An arginine on a loop of the target is the most distinctive residue of this binding site, its side chain surrounded by acidic and nonpolar groups from the binder. The target is a dinitrogenase iron-molybdenum cofactor biosynthesis domain-containing protein from Methanococcus, and the binder is a helical minibinder of 78 residues. All structures and binding effects described here are computed rather than measured.

The target sequence is: MKLCITSTGNTLESTFEQRFGRCPYFIIYDTDSKEFDAIENTNGDSAHGAGIGSAQEVVSKNIDVVISGNMGPNAKQVLDGENIKVYKGTGSTVLENIELFEKNELSEITQAGKPHQGM

The starting design is: SPIVRRFRRGADALAAEYEKIKATKDKKEKMRMMEELYAKLRILDKKIEKVATHEDEELMEILQEIDEIEDMADILAQ

The two are predicted to dock like this:
């Protein structure tokens, strides 16, 4: 599965970036091969809104999961439209958040009014 | 905190400017106001980023509000 982690830098040891839309880099990590790519976020320095644009860029990369910190409702709606799940990162580095995700220790960011799953 | 209150007032003022733009009927004036709003949002964002760390929950919330205003402005401009 392909993970997208918001990052300040271009390596797995880079600091995790809380801001989805304005992050400097997206780290694309393949959980099967354990290989990664770093993609500079062209929306990070946009003079206009970056949340929707960054979400559209992620949609274009065949991503299954996003790990980020802060995401606005408009960006979230774009990702939801493509069935991309979003988890809230809690680790200091990109690698720490990948490890936490693989251990099922991150919480999913969901929309308000999510259907009750135990019914 | 005085710095958090200052930045929150700044963000609230820009949210109010966004609401004025929504109510503006003249398309040329609306576009001019939008360009000014974007510029002010970028300035405020960069000021906050210079002092914020990941652990500054209140400042990170203000940055998220700025991001939301920018996205709403993009939707309005469509």
């Amino acid at each position: 599965m392909k993970l997208c982690i918001t990052s300040t830098g271009n390596t797995l040891e880079s600091t995790f970036e809380q801001r989805f839309g304005r992050c400097p880099y997206f780290i694309i990590y393949d959980t099967d091969s354990k290989e990664f790519d770093a993609i500079e976020n062209t929306n990070g320095d946009s003079a206009h809104g970056a949340g929707i644009g960054s979400a559209q860029e992620v949609v274009s990369k065949n991503i299954d999961v996003v790990i980020s910190g802060n995401m606005g409702p408009n960006a979230k709606q774009v990702l939801d439209g493509e069935n991309i799940k979003v988890y809230k990162g809690t680790g200091s580095t990109v690698l720490e958040n990948i490890e936490l995700f693989e251990k099922n220790e991150l919480s999913e960011i969901t929309q308000a009014g999510k259907p009750h799953q135990g019914m | 905190s005085p710095i958090v209150r200052r930045f929150r007032r700044g963000a609230d003022a820009l949210a109010a400017e966004y609401e004025k733009i929504k109510a503006t009927k003249d398309k040329k004036e609306k576009m001019r106001m939008m360009e000014e709003l974007y510029a002010k949002l970028r300035i405020l964002d960069k000021k906050i980023e210079k002092v914020a760390t990941h652990e500054d929950e209140e400042l990170m919330e203000i940055l998220q509000e700025i991001d939301e205003i920018e996205d709403m402005a993009d939707i309005l401009a469509q």

In the starting model, that arginine, target Arg19, forms salt bridges with binder Asp45 and Glu49 on helix 2 and Asp67 on helix 3. Nearby, target Arg22 pairs with binder Glu70, and target His48 lies against binder Tyr38. Each round makes one mutation in the working design, the best variant so far, and is judged against it.

The first round assesses p.Tyr38Glu, and the binder is predicted to underperform the working design. The tyrosine on helix 2 rests against target His48, whereas the glutamate variant cannot be placed reliably on the target. A flexible acid is probably a poor substitute for an aromatic ring beside the histidine, and Tyr38 stays.

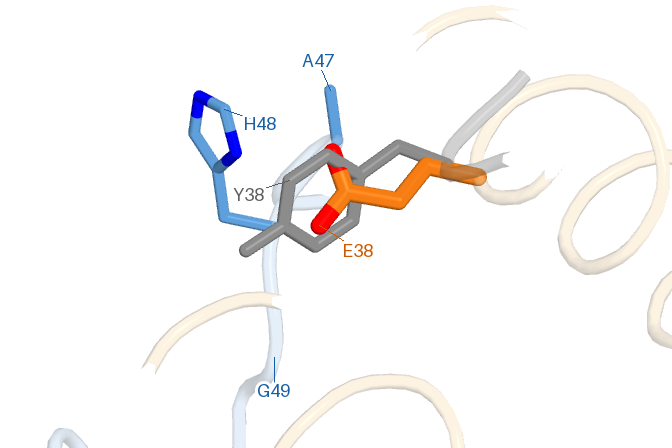
The p.Tyr38Glu site is shown with the old side chain in gray, the new one in orange, and target Ala47, His48 and Gly49 in blue. Only one of the repeated predictions is pictured each time, with dashes for its possible hydrogen bonds; the text goes by what most predictions agree on, which may be fewer bonds.

Under p.Gln64Val, predicted affinity for the target holds roughly steady. This helix 3 glutamine only grazes target Asn70 and Met71, and valine settles against Asn70. The closer nonpolar contact brings no evident advantage, so the working design keeps Gln64.

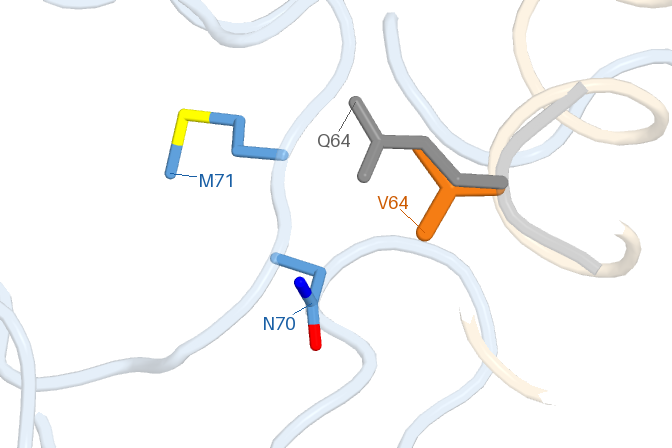
The p.Gln64Val mutation appears beside target Asn70 and Met71.

Engineered into the working design, p.Arg42Pro greatly loosens modelled binding. Binder Arg42 lies against target Arg22 and Ala47, despite the like charges of target Arg19 and Arg22 nearby. Proline removes that charge but yields no trustworthy complex and is set aside. Lacking an amide hydrogen and restricting the backbone, it plausibly distorts helix 2, which also carries acids that engage target Arg19.

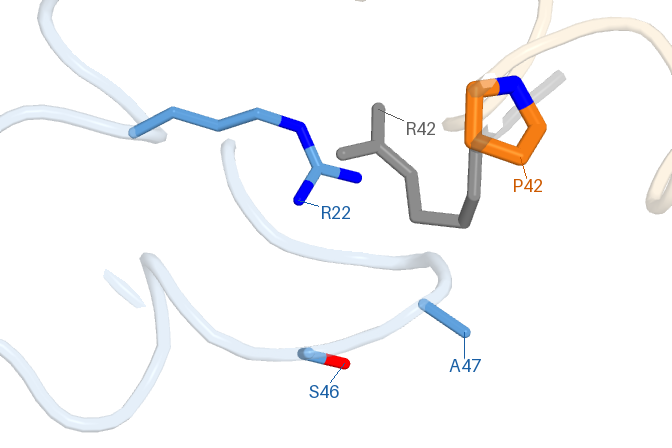
Target Arg22, Ser46 and Ala47 are drawn around p.Arg42Pro.

For binding to the target, p.Met60Gln is predicted to be beneficial. Methionine on helix 3 leans on target Arg19, while glutamine makes only glancing contact with target Glu17. Elsewhere, the binder's loop residue His54 gains packing against target Thr8 and Thr15, and binder Gln64 against target Asn70, although binder Asp71 loses its packing with target Ile52. The benefit may therefore come from a shift in how the binder sits more than from the glutamine's own contact. The mutation is carried forward.

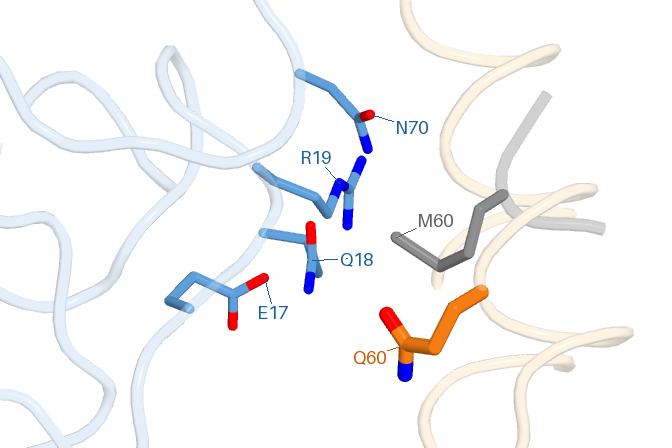
The p.Met60Gln mutation is shown with target Glu17, Gln18, Arg19 and Asn70.

Relative to the updated working design, p.Asp12Ile seems to disfavor complex formation in the model. Aspartate on helix 1 touches Met119, the last residue of the target, but isoleucine finds no lasting partner. New packing between binder Glu70 and target Gly49 apparently does not compensate, and Asp12 is retained.

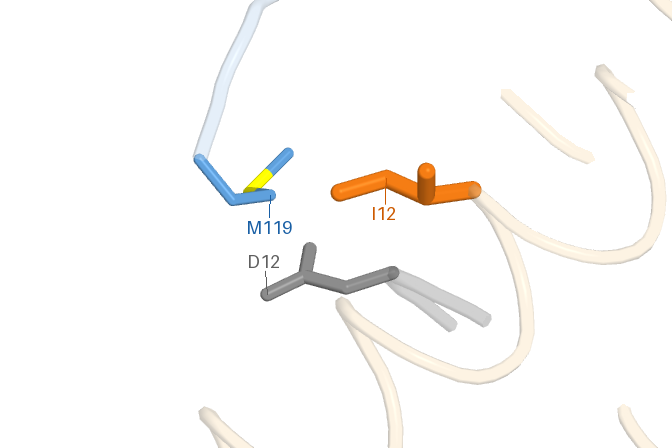
The p.Asp12Ile mutation is drawn with target Met119.

Round six assesses p.Tyr38Asn, and the variant is expected to underperform the working design. Asparagine gives up the packing against target His48 and merely brushes target Ala47. Because this replacement is uncharged, the result suggests that losing the large ring is costly in itself. The tyrosine remains.

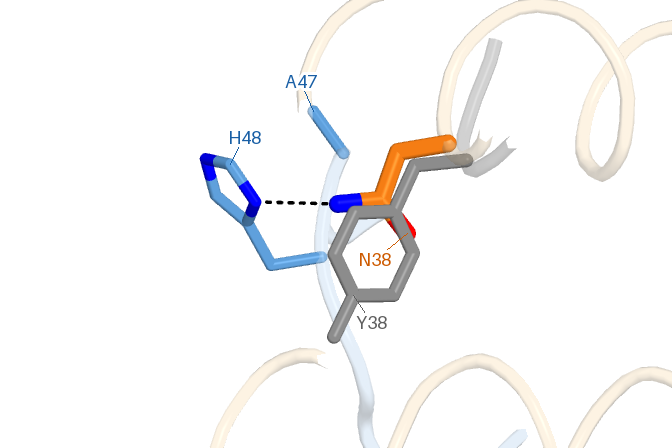
Target Ala47 and His48 accompany p.Tyr38Asn in this close-up.

Under p.Glu70Thr, computed affinity goes down. Glutamate on helix 3 forms a salt bridge with target Arg22 and contacts target His48. Threonine lies against target His48 and Ala50 but has no charge to offer the arginine. Binder Tyr38 gains contact with target Ala47 and a hydrogen bond to His48, and binder Arg42 pairs with the target's own Asp45. These additions appear not to repay the lost salt bridge, and the mutation is dropped.

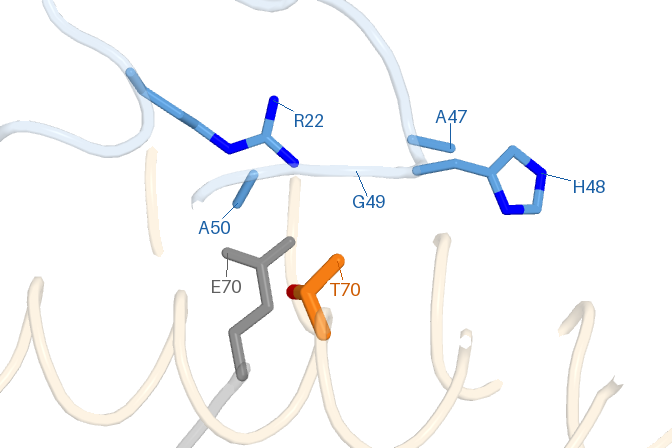
The p.Glu70Thr mutation is shown with target Arg22 and the stretch from Ala47 to Ala50.

Introduced into the working design, p.Asp12Trp loosens predicted binding. Despite its size, tryptophan makes no persistent contact to replace that of aspartate with target Met119, and binder Arg42 loses its packing against target Ala47. With a branched and an aromatic hydrophobe both disfavored, this position may prefer a small polar or acidic side chain. Asp12 is kept.

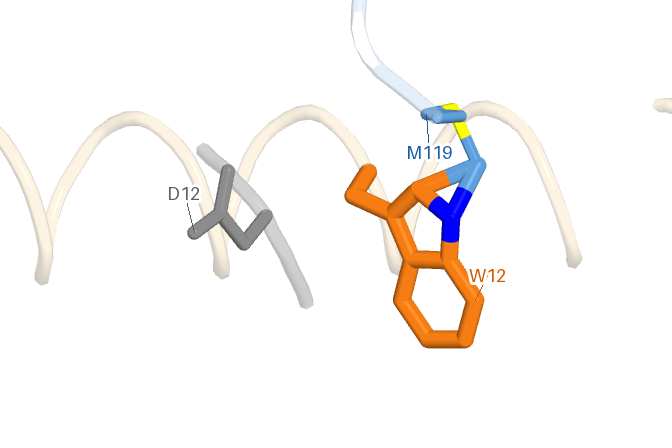
This view shows p.Asp12Trp together with target Met119.

For modelled binding, p.Glu70Gln is detrimental. Glutamine keeps nearly the shape of glutamate and still reaches target Arg22, but a hydrogen bond replaces the salt bridge and the packing against target His48 disappears. Elsewhere, binder Arg42 pairs with target Asp45, binder Asp71 regains target Ile52, and binder His54 trades contact with target Thr8 for a backbone hydrogen bond to Gln18. A loss from so conservative a change points to the negative charge as the useful feature, and Glu70 stays.

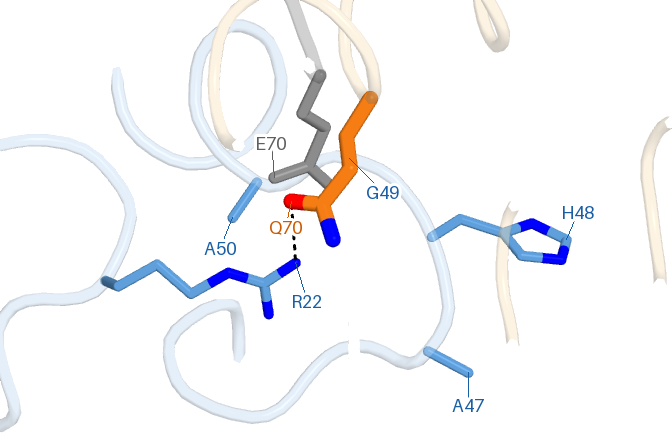
The p.Glu70Gln mutation appears with target Arg22, Ala47, His48, Gly49 and Ala50.

Relative to the working design, p.Tyr38Lys is predicted to disfavor complex formation strongly. In place of the tyrosine's contact with target His48, the model offers no dependable bound arrangement, and the variant is discarded. Acidic, neutral and basic replacements all fall short, which is consistent with a need for the ring. Lysine may fare especially badly because it adds positive charge one helical turn from binder Arg42, facing a site that already presents arginines.

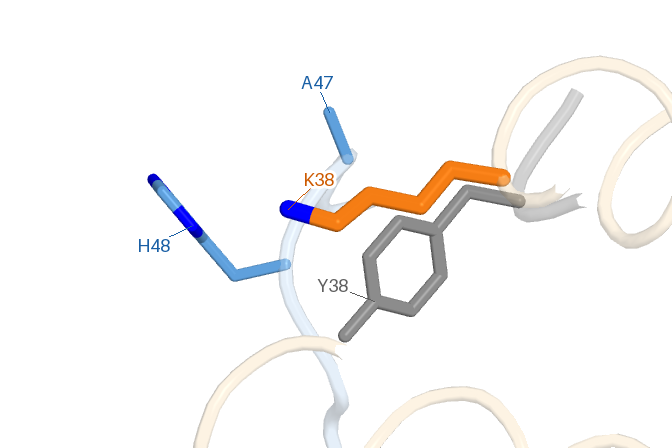
Target Ala47, His48 and Gly49 are shown beside p.Tyr38Lys.

Round eleven assesses p.Ile75Gly, and the binder is predicted to outperform the working design by a wide margin. Isoleucine, near the end of helix 3, presses against target Asn74, which glycine scarcely reaches. Meanwhile, binder Arg42 gains a hydrogen bond to the backbone of target Ala47, and binder Gln64 exchanges its packing against target Asn70 for packing and a hydrogen bond with Gln18. Glycine usually costs helix stability, so one reading is that the bulky side chain hinders a better fit across the interface. Gly75 joins Gln60 in the working design.

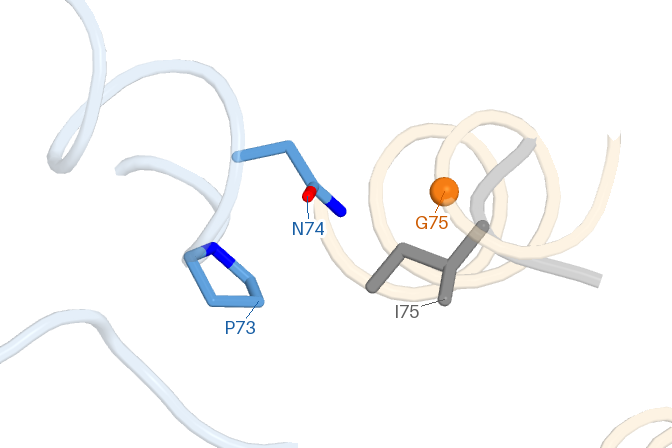
The p.Ile75Gly mutation is drawn next to target Pro73 and Asn74.

Under p.Glu70Thr, now made in the Gly75 background, predicted affinity falls sharply. Here glutamate hydrogen bonds to the backbone of target Gly49 and Ala50, besides pairing with Arg22 and lying against His48. Threonine only skims target Arg22, Ala47 and His48. Binder Arg42 swaps its bond to target Ala47 for a salt bridge with target Asp45, binder Asp74 gains contact with target His48, and binder Gln64 loses packing against target Gln18. The penalty probably exceeds that of round seven because glutamate now does more, and it is again retained.

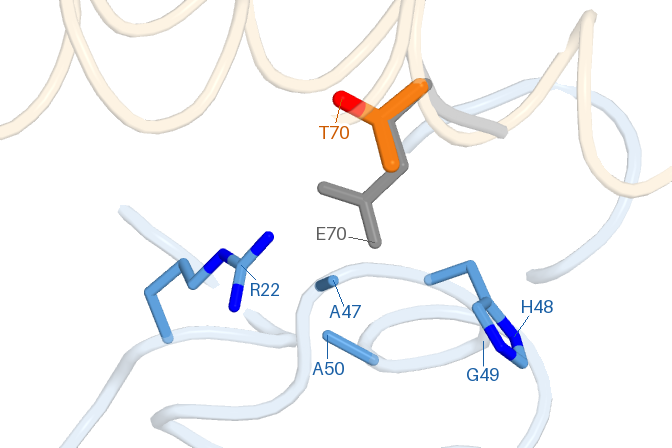
This close-up of p.Glu70Thr includes target Arg22 and Ala47 through Ala50.

Built into the working design, p.Asp71Ile greatly weakens computed binding. This helix 3 aspartate sits against target Gly72 and Asn74, with hydrogen bonds that include those to the backbone of Asn74 and Ala75. These residues lie at the start of a target helix, where exposed amide groups commonly welcome a small carboxylate. An isoleucine side chain cannot accept such bonds, which may explain why no credible complex emerges. The mutation is not kept.

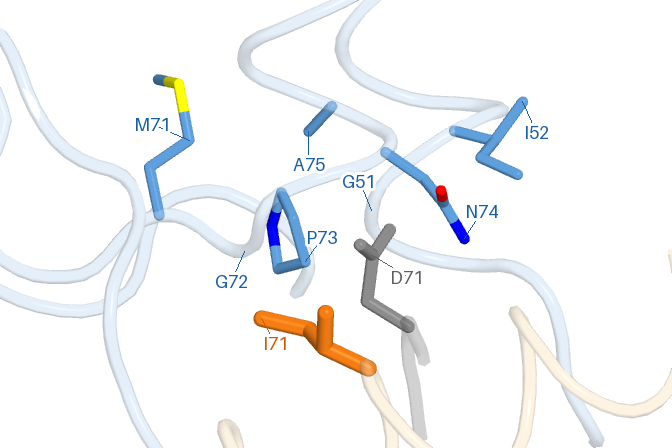
The p.Asp71Ile mutation is shown with target Gly51, Ile52 and Met71 through Ala75.

For binding to the target, p.Glu68Ile is computed to be beneficial. Glutamate on helix 3 touches target Gly72 and Gly113 without forming a salt bridge. Isoleucine keeps those contacts and extends them to target Met71, Lys114 and Pro115, although binder Gln64 loses its packing against target Gln18. A branched hydrocarbon plausibly suits this surface of glycine, methionine and proline better than an unpaired charge, which is costly to shield from water. Ile68 enters the working design.

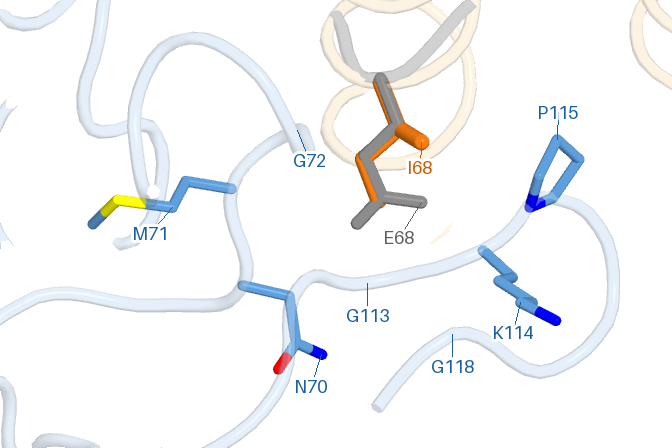
The view of p.Glu68Ile includes target Met71, Gly72, Gly113, Lys114 and Pro115.

Relative to this working design, p.Gln64Leu seems to leave modelled complex formation essentially unaffected. Glutamine now hydrogen bonds to target Gln18 and the backbone of Asn70, whereas leucine rests against target Gln18 and Arg19. Binder Asp67 also loses a salt bridge with target Arg22. The added packing may roughly balance the lost polar interactions, and Gln64 stays.

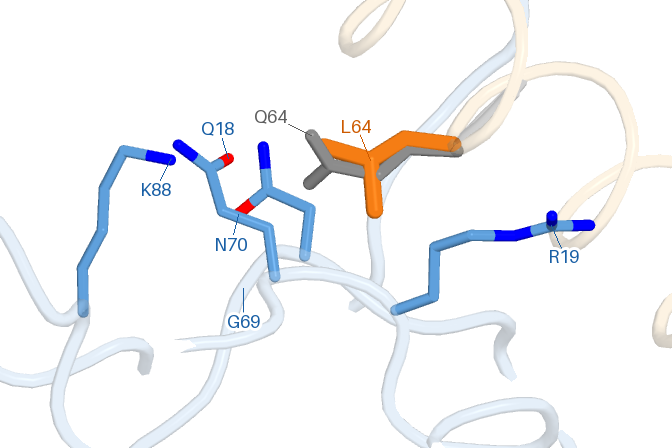
Target Gln18, Arg19, Gly69, Asn70 and Lys88 are drawn with p.Gln64Leu.

Round sixteen assesses p.Asp45Glu on helix 2, and the binder is expected to perform much like the working design. The longer acid preserves the salt bridge with target Arg19 and adds packing against it, while binder Asp67 loses its pairing with target Arg22. Either length of acid appears acceptable here, and the working design is unchanged.

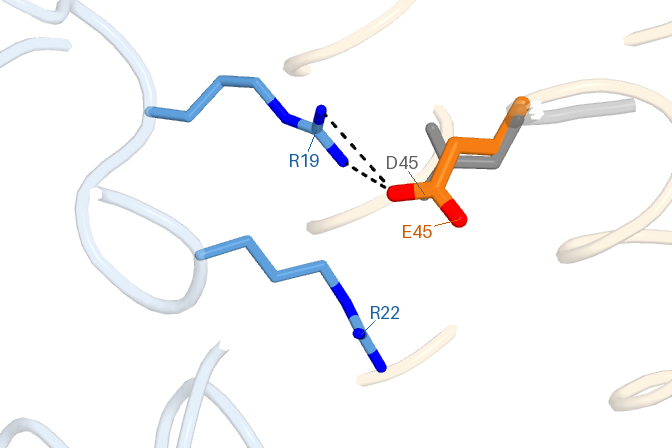
The binder's p.Asp45Glu mutation appears with target Arg19 and Arg22.

Under p.Asp71His, expected affinity drops steeply. Aspartate nestles against target Gly72 and Asn74 and bonds to the backbone of Asn74 and Ala75, but the histidine variant has no well-defined bound position. Histidine can form hydrogen bonds, so polarity alone seems insufficient. Together with the isoleucine result, this suggests a need for compact shape, negative charge or both, and Asp71 remains.

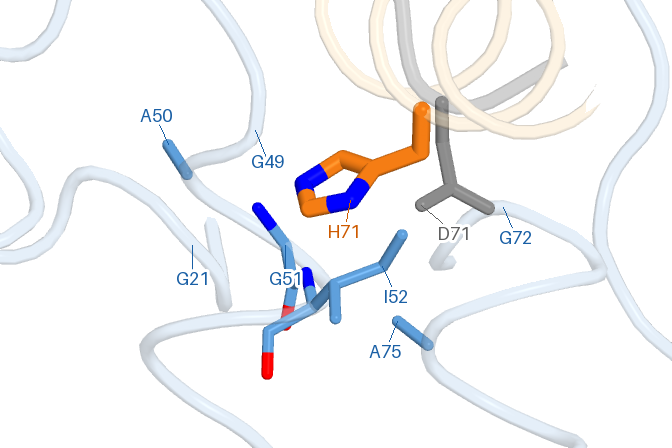
The p.Asp71His variant is laid onto the earlier design's pose, with target Gly21, Gly49 through Ile52, Gly72 and Ala75 drawn.

Engineered into the working design, p.Gln64Phe loosens predicted binding. Phenylalanine lies against target Gln18 and Gly69, giving up the glutamine's hydrogen bonds to target Gln18 and Asn70. Binder Asp67 loses its salt bridge with target Arg22, as it does with the tolerated leucine, but now binder Ala15 also parts from target Pro115 and binder Ile68 from target Met71. Since valine and leucine are each about neutral, the likelier problem is a ring bulky enough to disturb other packing. Gln64 is kept.

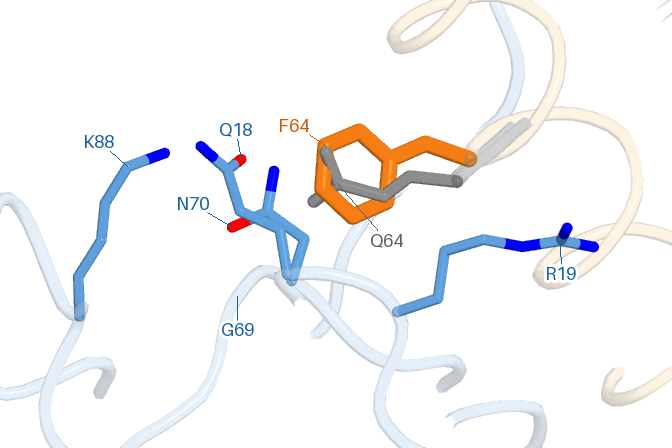
The p.Gln64Phe mutation is shown among target Gln18, Arg19, Gly69, Asn70 and Lys88.

The best design of the series is thus the one from round fourteen, which combines p.Met60Gln, p.Ile75Gly and p.Glu68Ile. It is predicted to bind far better than the starting design, and its interface is modelled with confidence.

Its sequence is: SPIVRRFRRGADALAAEYEKIKATKDKKEKMRMMEELYAKLRILDKKIEKVATHEDEELQEILQEIDIIEDMADGLAQ

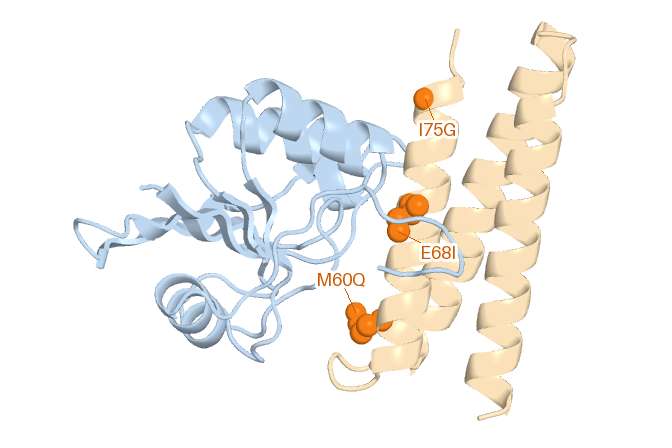
The whole final complex is shown with the target in pale blue, the binder in pale orange and the side chains that differ from the start as orange spheres.

Taken together, the predictions favor a binder that meets the target's arginines with acids. Binder Asp45, Glu49 and Asp67 pair with target Arg19, and binder Asp67 and Glu70 with target Arg22. Position 70 is best served by glutamate and position 45 accepts either acid, while the roles of Glu49 and Asp67 rest on modelled contacts alone. The models also favor aspartate at binder position 71 against the backbone of target Asn74 and Ala75, tyrosine at position 38 against target His48, and a branched nonpolar residue at position 68 between target Met71 and Pro115.

Around these anchors, the predictions prefer glycine to isoleucine at binder position 75, glutamine to methionine at 60, and a medium-sized side chain, polar or not, at 64. They also prefer aspartate at 12, which hydrogen bonds to target His116 in the final model. The changes they argue against are proline at position 42 in helix 2, loss of the ring at 38, loss of the acids at 70 and 71, large hydrophobes at 12, and a bulky aromatic group at 64.